The target was a signal transducing protein from Flavobacteriia.

Target sequence: MKKEHENLKFVTLETFSNLWTAEVVKNRLMEEGIRAHIANPYVNYSFGPTVLEGFRLQVEQDQFLKALNIYKNTLQD

Starting nanobody sequence: QLQLVESGGGLVQAGGSMRLSCAASRNIDWYPLGWHRQAPGKQRELVAKIGSVLAMYADSVKGRFTISRDNTKNTVYLQMNSLKVEDTAVYYCAAHDYNVSEYYWGQGTQVTVSS

The two are predicted to dock like this:
């Protein structure tokens, strides 16, 4: 039993309208040791205008502040 | 238990502006936040949502409404400009907890746009 991973909740760092952007940020976070994944809460069967749905970049709750700082620094470049 | 309280609604003339505020009872840093609205006889609809930085808007409000958040004050705002009669609705602040697939909702604030 791996107890060190059982305390982890994933929280949303950001929601992107573009998957490529979400992937770029995710990869930069992972290079810094952040556990991250991209979720789309709806694999829905009738996409109308889907601008309000998005690609949710999620990180482990314990790493949120570190991830947020990395993300904000990335945006300033 | 996250509690959300909206304020700032009221009566405004078409073409006018109004700013809504939503105060949270605790830290909201990792909650996606949003504003929804419900006009009489209609379904509640998403108006705007914001993550840590990026915002998204319904097509009907793009260019007129701006969502923002101030995490140091646990507050989310909706600046509404160029208001139309069609914007008349009860506006609800929302926070989404994806871990339990639940929304936390405020009680709502009425916005009435008169011609």
């Amino acid at each position: 039993m791996k107890k060190e991973h059982e305390n982890l909740k994933f929280v949303t760092l950001e929601t992107f309208s573009n998957l490529w952007t979400a992937e770029v940020v995710k990869n930069r976070l992972m290079e810094e040791g952040i556990r991250a994944h991209i979720a789309n809460p709806y694999v829905n069967y009738s996409f109308g205008p889907t601008v309000l749905e998005g690609f949710r970049l999620q990180v482990e709750q314990d790493q949120f502040l570190k991830a947020l700082n990395i993300y904000k620094n990335t945006l300033q470049d | 238990q996250l509690q959300l309280v909206e304020s700032g609604g009221g009566l405004v003339q078409a073409g006018g502006s109004m700013r809504l505020s939503c105060a949270a009872s605790r830290n909201i840093d990792w909650y996606p936040l949003g504003w929804h609205r419900q006009a009489p006889g209609k379904q509640r609809e998403l108006v705007a949502k914001i993550g840590s930085v990026l915002a998204m808007y319904a097509d009907s409000v793009k260019g007129r409404f701006t969502i923002s958040r101030d995490n140091t004050k646990n507050t989310v705002y909706l600046q509404m400009n160029s208001l139309k009669v069609e914007d008349t609705a009860v506006y609800y602040c929302a926070a989404h907890d994806y871990n339990v697939s639940e929304y936390y909702w405020g009680q709502g604030t009425q916005v009435t746009v008169s011609s």

All structures and binding effects described here were computed rather than measured, and they may be mistaken.

The first step made the replacement N99V in CDR3 of the starting nanobody, which served as the template, and predicted binding was weaker. Binder Asn99 had rested against target Lys9 and hydrogen bonded to the backbone of Phe10. Valine has no polar group to make that bond, a likely reason for the loss, although the variant could not be placed reliably on the target.

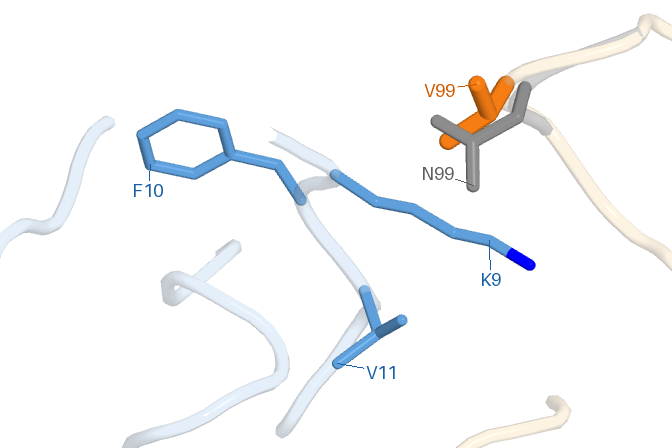
N99V beside target Lys9, Phe10 and Val11, with the old side chain in gray, the new one in orange and target residues in blue. These views use one predicted model apiece and draw its polar contacts as dashes; some don't hold up in repeat predictions, and the text doesn't count them.

With S52V, in CDR2, computed binding went down sharply. Binder Ser52 had bonded to the backbone of target Leu13 through both its hydroxyl and its main chain, and its backbone also bonded to Glu14. No dependable pose emerged for valine, but its branched, nonpolar side chain probably suited this close approach poorly.

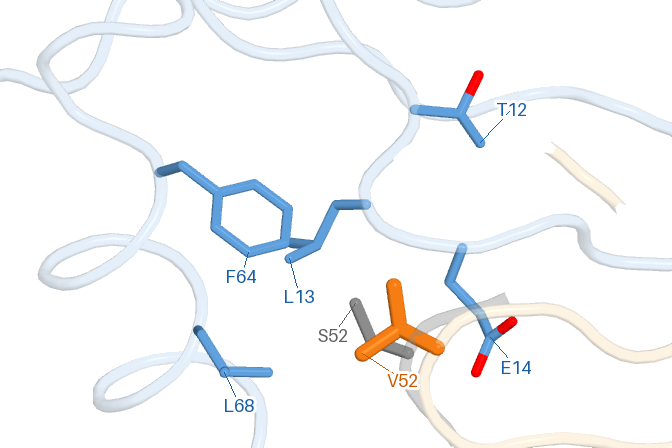
S52V with target Leu13, Glu14, Phe64 and Leu68.

The next step, W30F+P32G+K49A+L54N, was strongly disfavored by the calculation. In the template, Trp30 lay against target Val11, Gln61 and Phe64, and Pro32 against target Thr12. Binder Lys49 bonded to the backbone of target Leu52, while binder Leu54 covered target Glu14 and Phe16. Each replacement removed nonpolar surface, which may have loosened the fit, but the pose was uncertain and no single change could be blamed.

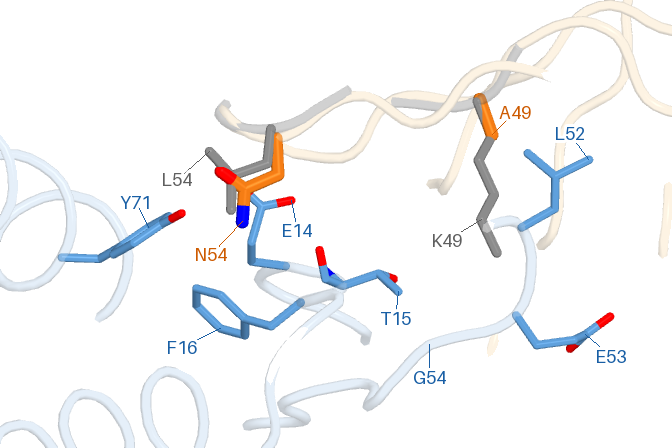
L54N and K49A, laid onto the template's pose, near target Glu14, Phe16 and Leu52.

For W30Y+P32L+Y98F+N99Y, the predicted effect was negative. Binder positions 30 and 98 stayed aromatic, the latter having leaned on target Arg56, but position 99 again lost the amide that had reached the backbone of target Phe10. That fitted the result for N99V, though there was no trustworthy model to confirm the connection.

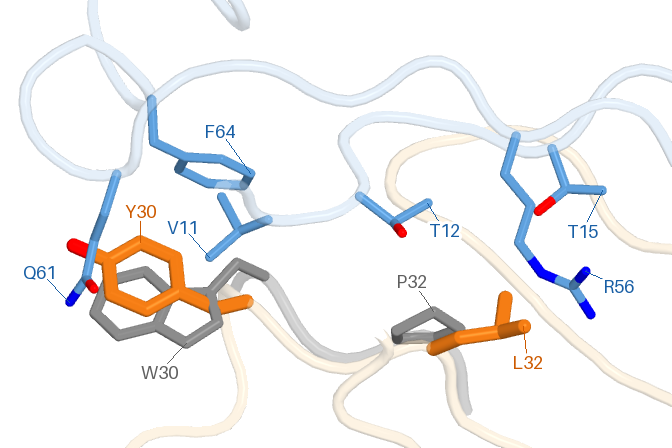
W30Y and P32L near target Val11, Thr12, Gln61 and Phe64.

G51R+S52Y+A58R, all in CDR2, made predicted binding much weaker. Binder Gly51 had only grazed target Leu13 and Glu14, and binder Ala58 had just reached target Leu52. Large side chains now replaced small ones, including the serine bonded to the target's strand. Crowding was a plausible cause, but the complex was too uncertain to show it.

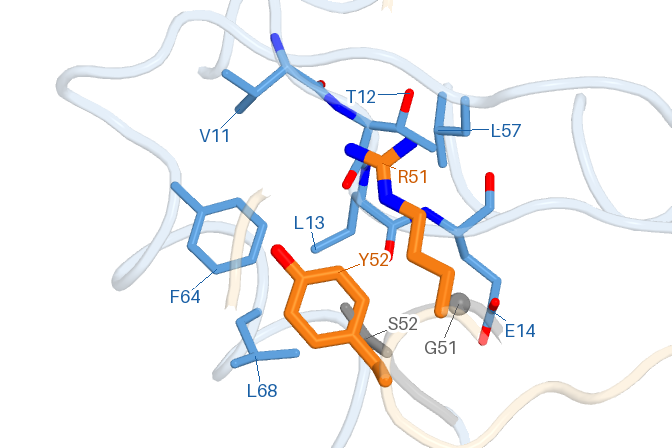
S52Y and G51R, superposed on the template's pose, with target Leu13, Glu14 and Phe64.

S52D on its own had a large negative predicted effect and gave no convincing pose. Aspartate is polar, but its carboxylate cannot donate a hydrogen bond as the serine hydroxyl can, and it would bring negative charge near target Glu14. Taken with valine, it suggested that the site beside target Leu13 needed a very small side chain, a hydroxyl, or both.

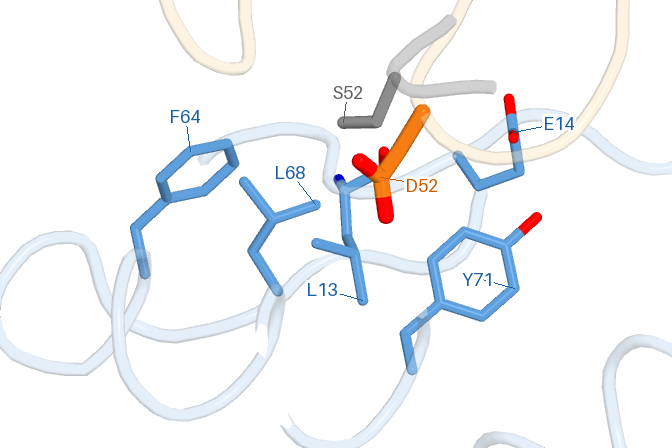
S52D, overlaid on the template's pose, beside target Leu13, Glu14 and Leu68.

Computed binding fell steeply with W30Y+V53G+Y98W. Binder Val53 had nestled against Tyr71, Lys72 and Leu75 on a target helix, while its backbone bonded to Glu14. Glycine would give up that packing and make the loop more flexible. With the binding mode unresolved, however, its share could not be separated from those of the aromatic exchanges.

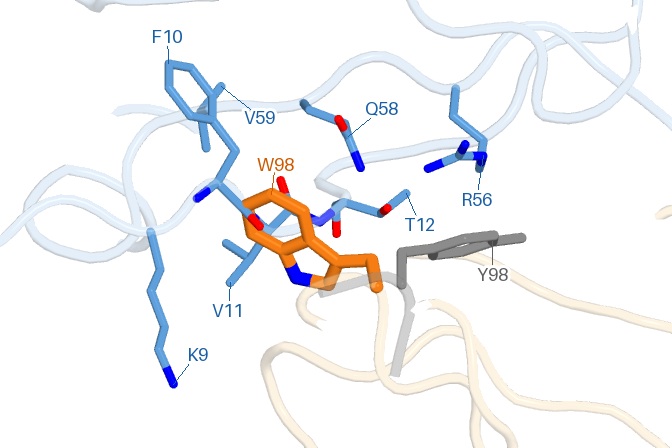
Y98W, placed on the template's pose, near target Thr12, Arg56 and Gln58.

W30Y+K49R+H96W was favored by the calculation and became the template. Binder Tyr30 kept the packing against target Val11, Gln61 and Phe64 and added a hydrogen bond to Gln61. Binder Arg49 lay on target Val51, giving up the lysine's contacts with Leu52, and that leucine was now covered by binder Trp96, where histidine had found no steady partner.

The pose shifted as well. Binder Tyr98 gained a hydrogen bond to target Thr15, while binder Pro32 left target Thr12. The main-chain bond between binder Ser52 and target Leu13 disappeared, as did the bond from binder Asn99 to target Phe10. Better coverage of the target's hydrophobic loop may have outweighed these losses, but the gain belonged to the set as a whole.

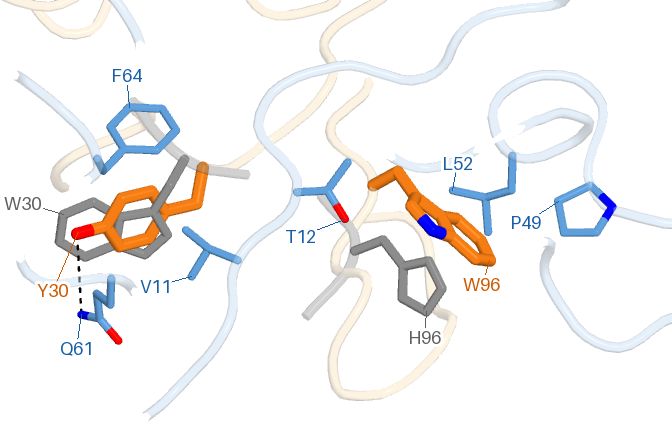
W30Y and H96W with target Val11, Leu52, Gln61 and Phe64.

On this template, R49K+S52F+V53I+Y98F gave far weaker predicted binding. The phenylalanines removed the hydroxyls through which binder Ser52 and Tyr98 had bonded to target Leu13 and Thr15, respectively. The variant had no reliable placement, and the earlier single replacements made position 52 the leading suspect.

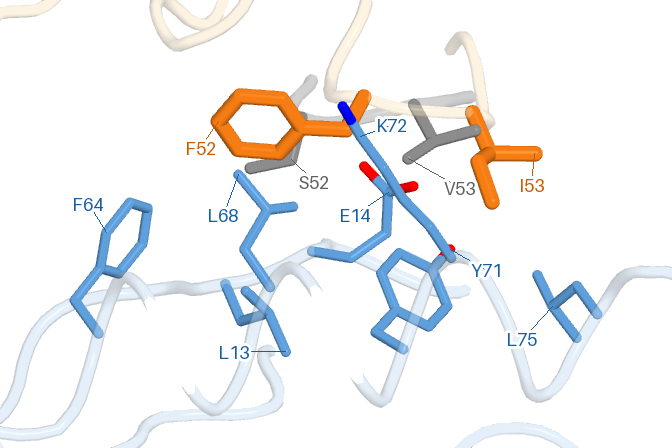
V53I and S52F near target Leu13, Glu14, Tyr71 and Leu75.

With Y30W+P32L+W96H+Y98D, computed binding went up, and this variant was carried forward. Binder Asp98 gave up the tyrosine's bond to target Thr15, but bonded to Thr12 and formed a salt bridge with Arg56. A carboxylate complements that arginine in a way a neutral ring cannot, so it probably contributed.

In the binder, the restored Trp30 occupied its old patch, His96 only brushed target Tyr45, and Leu32 made no lasting contact. As the pose moved, framework His36 met target Pro49 and binder Asn99 regained its bond to target Phe10. The template now differed from the start by P32L+K49R+Y98D.

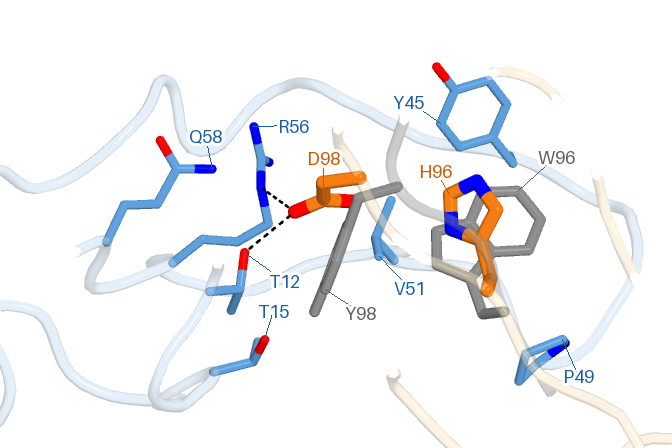
Y98D and W96H with target Thr12, Tyr45 and Arg56.

The calculation strongly disfavored G34I+S52Y+A94L+D98Q. Binder Tyr52 lay against target Leu13, Phe64 and Leu68 but lacked the serine's hydrogen bonds, and binder Gln98 bonded to target Thr15 without a salt bridge. Binder Leu94 reached target Phe47, whereas Ile34 found no stable partner. In the altered pose, binder Asp29 left target Phe64 and binder Trp30 left Val11 and Gln61, so the new packing apparently came at the expense of established anchors.

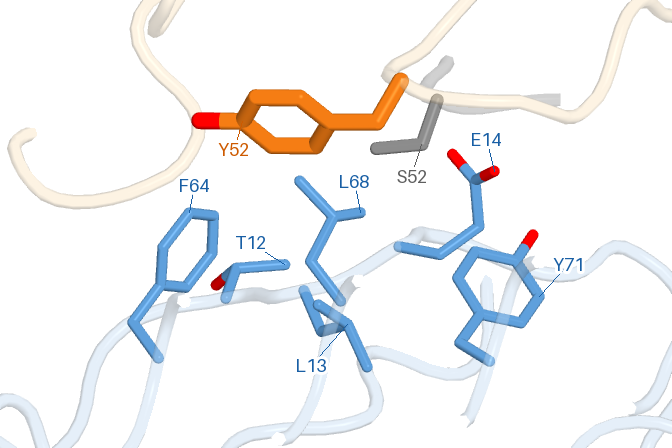
S52Y among target Leu13, Glu14, Phe64 and Leu68.

The predicted effect of S52L+V53Y+D98W was strongly negative. This step removed the binder's hydroxyl at target Leu13 and its charge at target Arg56, and put a large ring where valine had fitted against the target helix. Any of these could have mattered, and no well-defined complex was available to distinguish them.

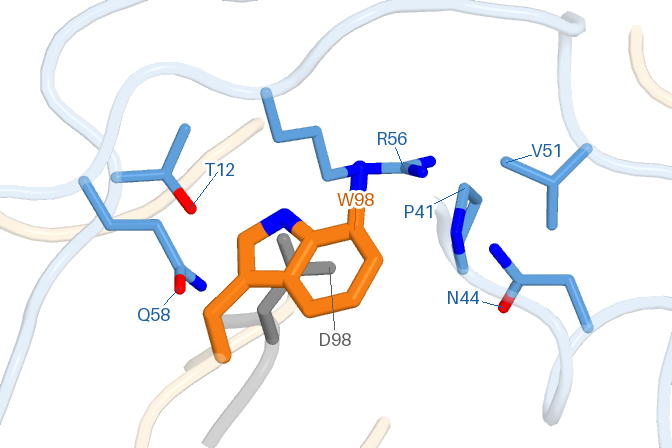
D98W near target Thr12, Arg56 and Gln58.

D98N alone made predicted binding weaker. Asparagine is almost the same shape as aspartate but neutral, and it made only glancing contact with target Thr12 and Arg56, losing the hydrogen bond and the salt bridge. The pose shifted, and binder Asn99 let go of target Phe10. This was the cleanest evidence that the charge at binder position 98 mattered.

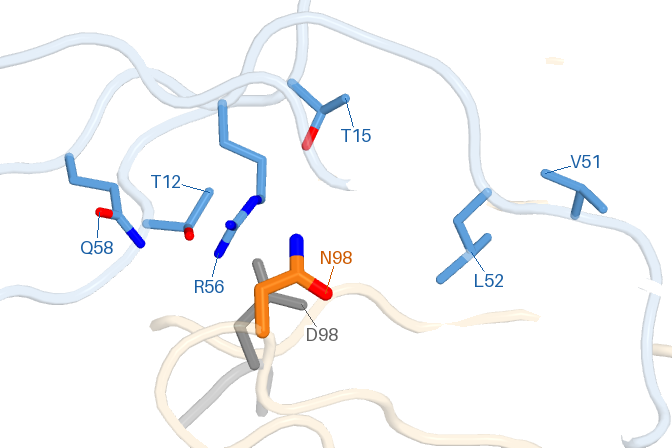
D98N beside target Thr12, Thr15 and Arg56.

After W30Y+V53G+D98F, computed binding dropped a long way, and the nanobody had no clear placement. Phenylalanine could not reproduce the polar contacts of binder Asp98 with target Thr12 and Arg56, and glycine offered nothing to the helix around target Tyr71. Separate parts of the interface were probably weakened together.

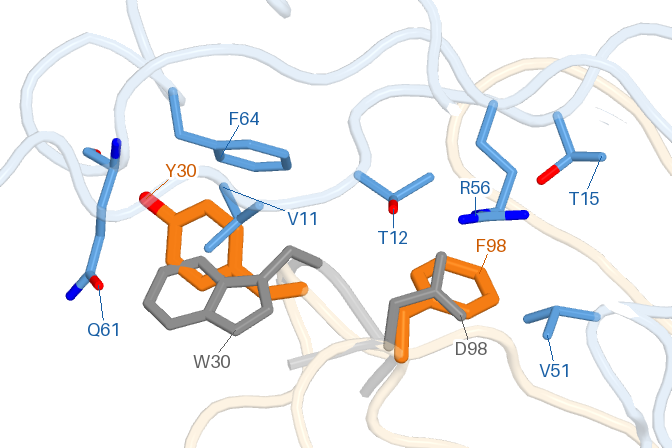
D98F and W30Y, laid onto the template's pose, with target Thr12, Arg56, Gln61 and Phe64.

W30L+R49K+Y103D was heavily disfavored by the calculation. Binder Arg49 and Tyr103 had touched the target only lightly. In their place, Lys49 lay against target Phe47 and Val51 and bonded to the backbone of Glu53, while Asp103 bonded to target Ser46. Binder Ser52 also regained its main-chain bond to target Leu13. However, the smaller Leu30 no longer reached target Val11, and binder Asp29 lost target Phe64. Those losses may have dominated, but the contacts alone did not explain so large a decline.

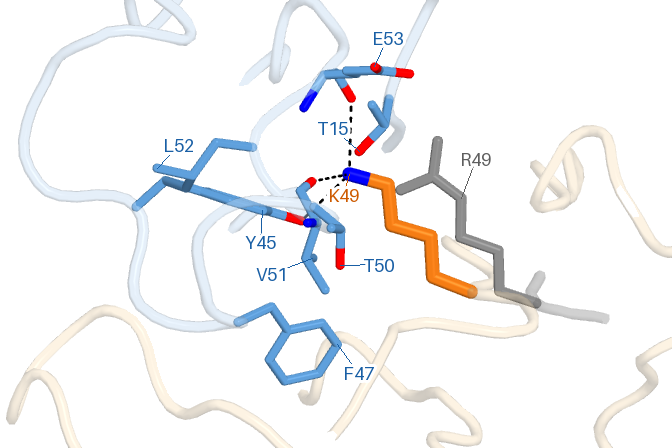
R49K with target Phe47, Val51, Leu52 and Glu53.

Predicted binding was much weaker for W30Y+V53G+D98F+Y103D, which yielded no credible pose. Adding Asp103 to a combination already tried did not rescue it, presumably because the binder still lacked both the valine against the target helix and the acid facing target Arg56.

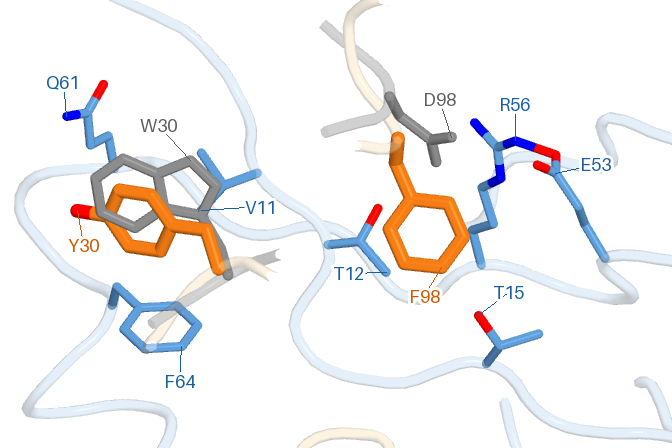
W30Y and D98F near target Val11, Thr12, Arg56 and Phe64.

The step W30Y+R49K+H96R+D98Y sent computed binding far down. Binder Tyr98 rested on target Thr12 and Arg56 without the aspartate's polar bonds, and binder Arg96 put a positive charge close to that same arginine. Exchanging attraction for repulsion was a likely cause, although binder Tyr30 also lost target Gln61 and Lys49 held no steady contact.

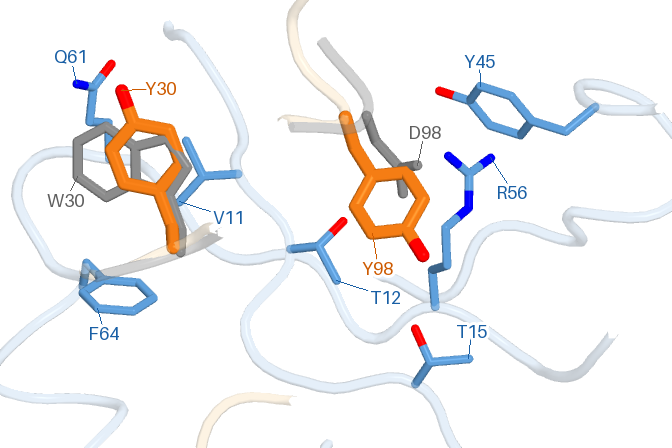
D98Y and W30Y with target Thr12, Arg56, Gln61 and Phe64.

The single replacement A94W had a positive predicted effect and was kept. Binder Ala94 had made no consistent contact, whereas the indole reached target Val51. The pose adjusted so that binder His36 moved from target Pro49 to Val51, binder Leu46 joined it there, and binder Arg49 bonded to the valine's backbone. The tryptophan seemed to complete a pocket around this hydrophobic loop residue.

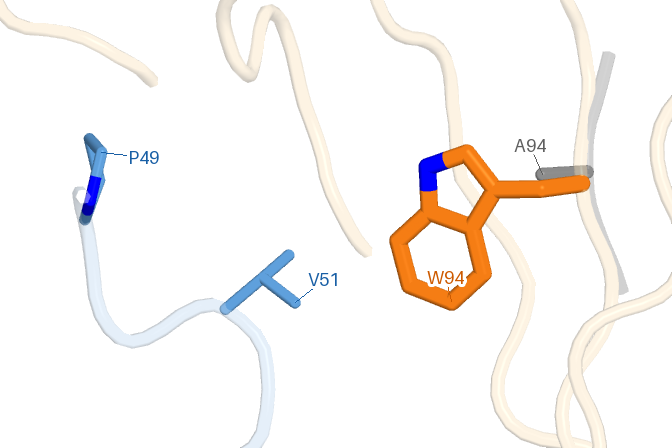
A94W beside target Pro49 and Val51.

The best design overall therefore carried P32L+K49R+A94W+Y98D. Its predicted binding was far stronger than that of the start, and its interface was modelled with confidence.

Final sequence: QLQLVESGGGLVQAGGSMRLSCAASRNIDWYLLGWHRQAPGKQRELVARIGSVLAMYADSVKGRFTISRDNTKNTVYLQMNSLKVEDTAVYYCWAHDDNVSEYYWGQGTQVTVSS

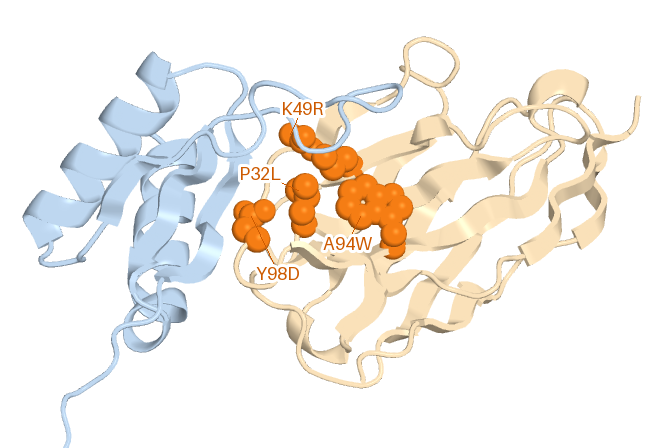
The whole final complex, with the target in pale blue, the binder in pale orange and the side chains that differ from the start as orange spheres.

Taken together, the predictions favored a binder that met the target's strands with compact polar side chains. These were Ser52 at the backbone of target Leu13, Asn99 at the backbone of target Phe10, and a negatively charged Asp98 beside target Thr12 and Arg56. Single replacements supported each of these choices, as one did for a large aromatic at binder position 94 against target Val51. Binder His36, Leu46, Arg49, His96 and Tyr103 helped to enclose the same target loop.

The favored designs also kept an aromatic at binder position 30 over target Val11, Gln61 and Phe64, with binder Val53 against the target helix and Leu54 over target Glu14 and Phe16. These positions were only changed in combinations, so their requirements were less certain, and binder Leu32 had no demonstrated role. The calculations argued most clearly against enlarging binder Ser52, neutralizing Asp98 or removing the amide of Asn99. More tentatively, they argued against glycine at binder position 53, leucine at position 30 and a positive charge near target Arg56.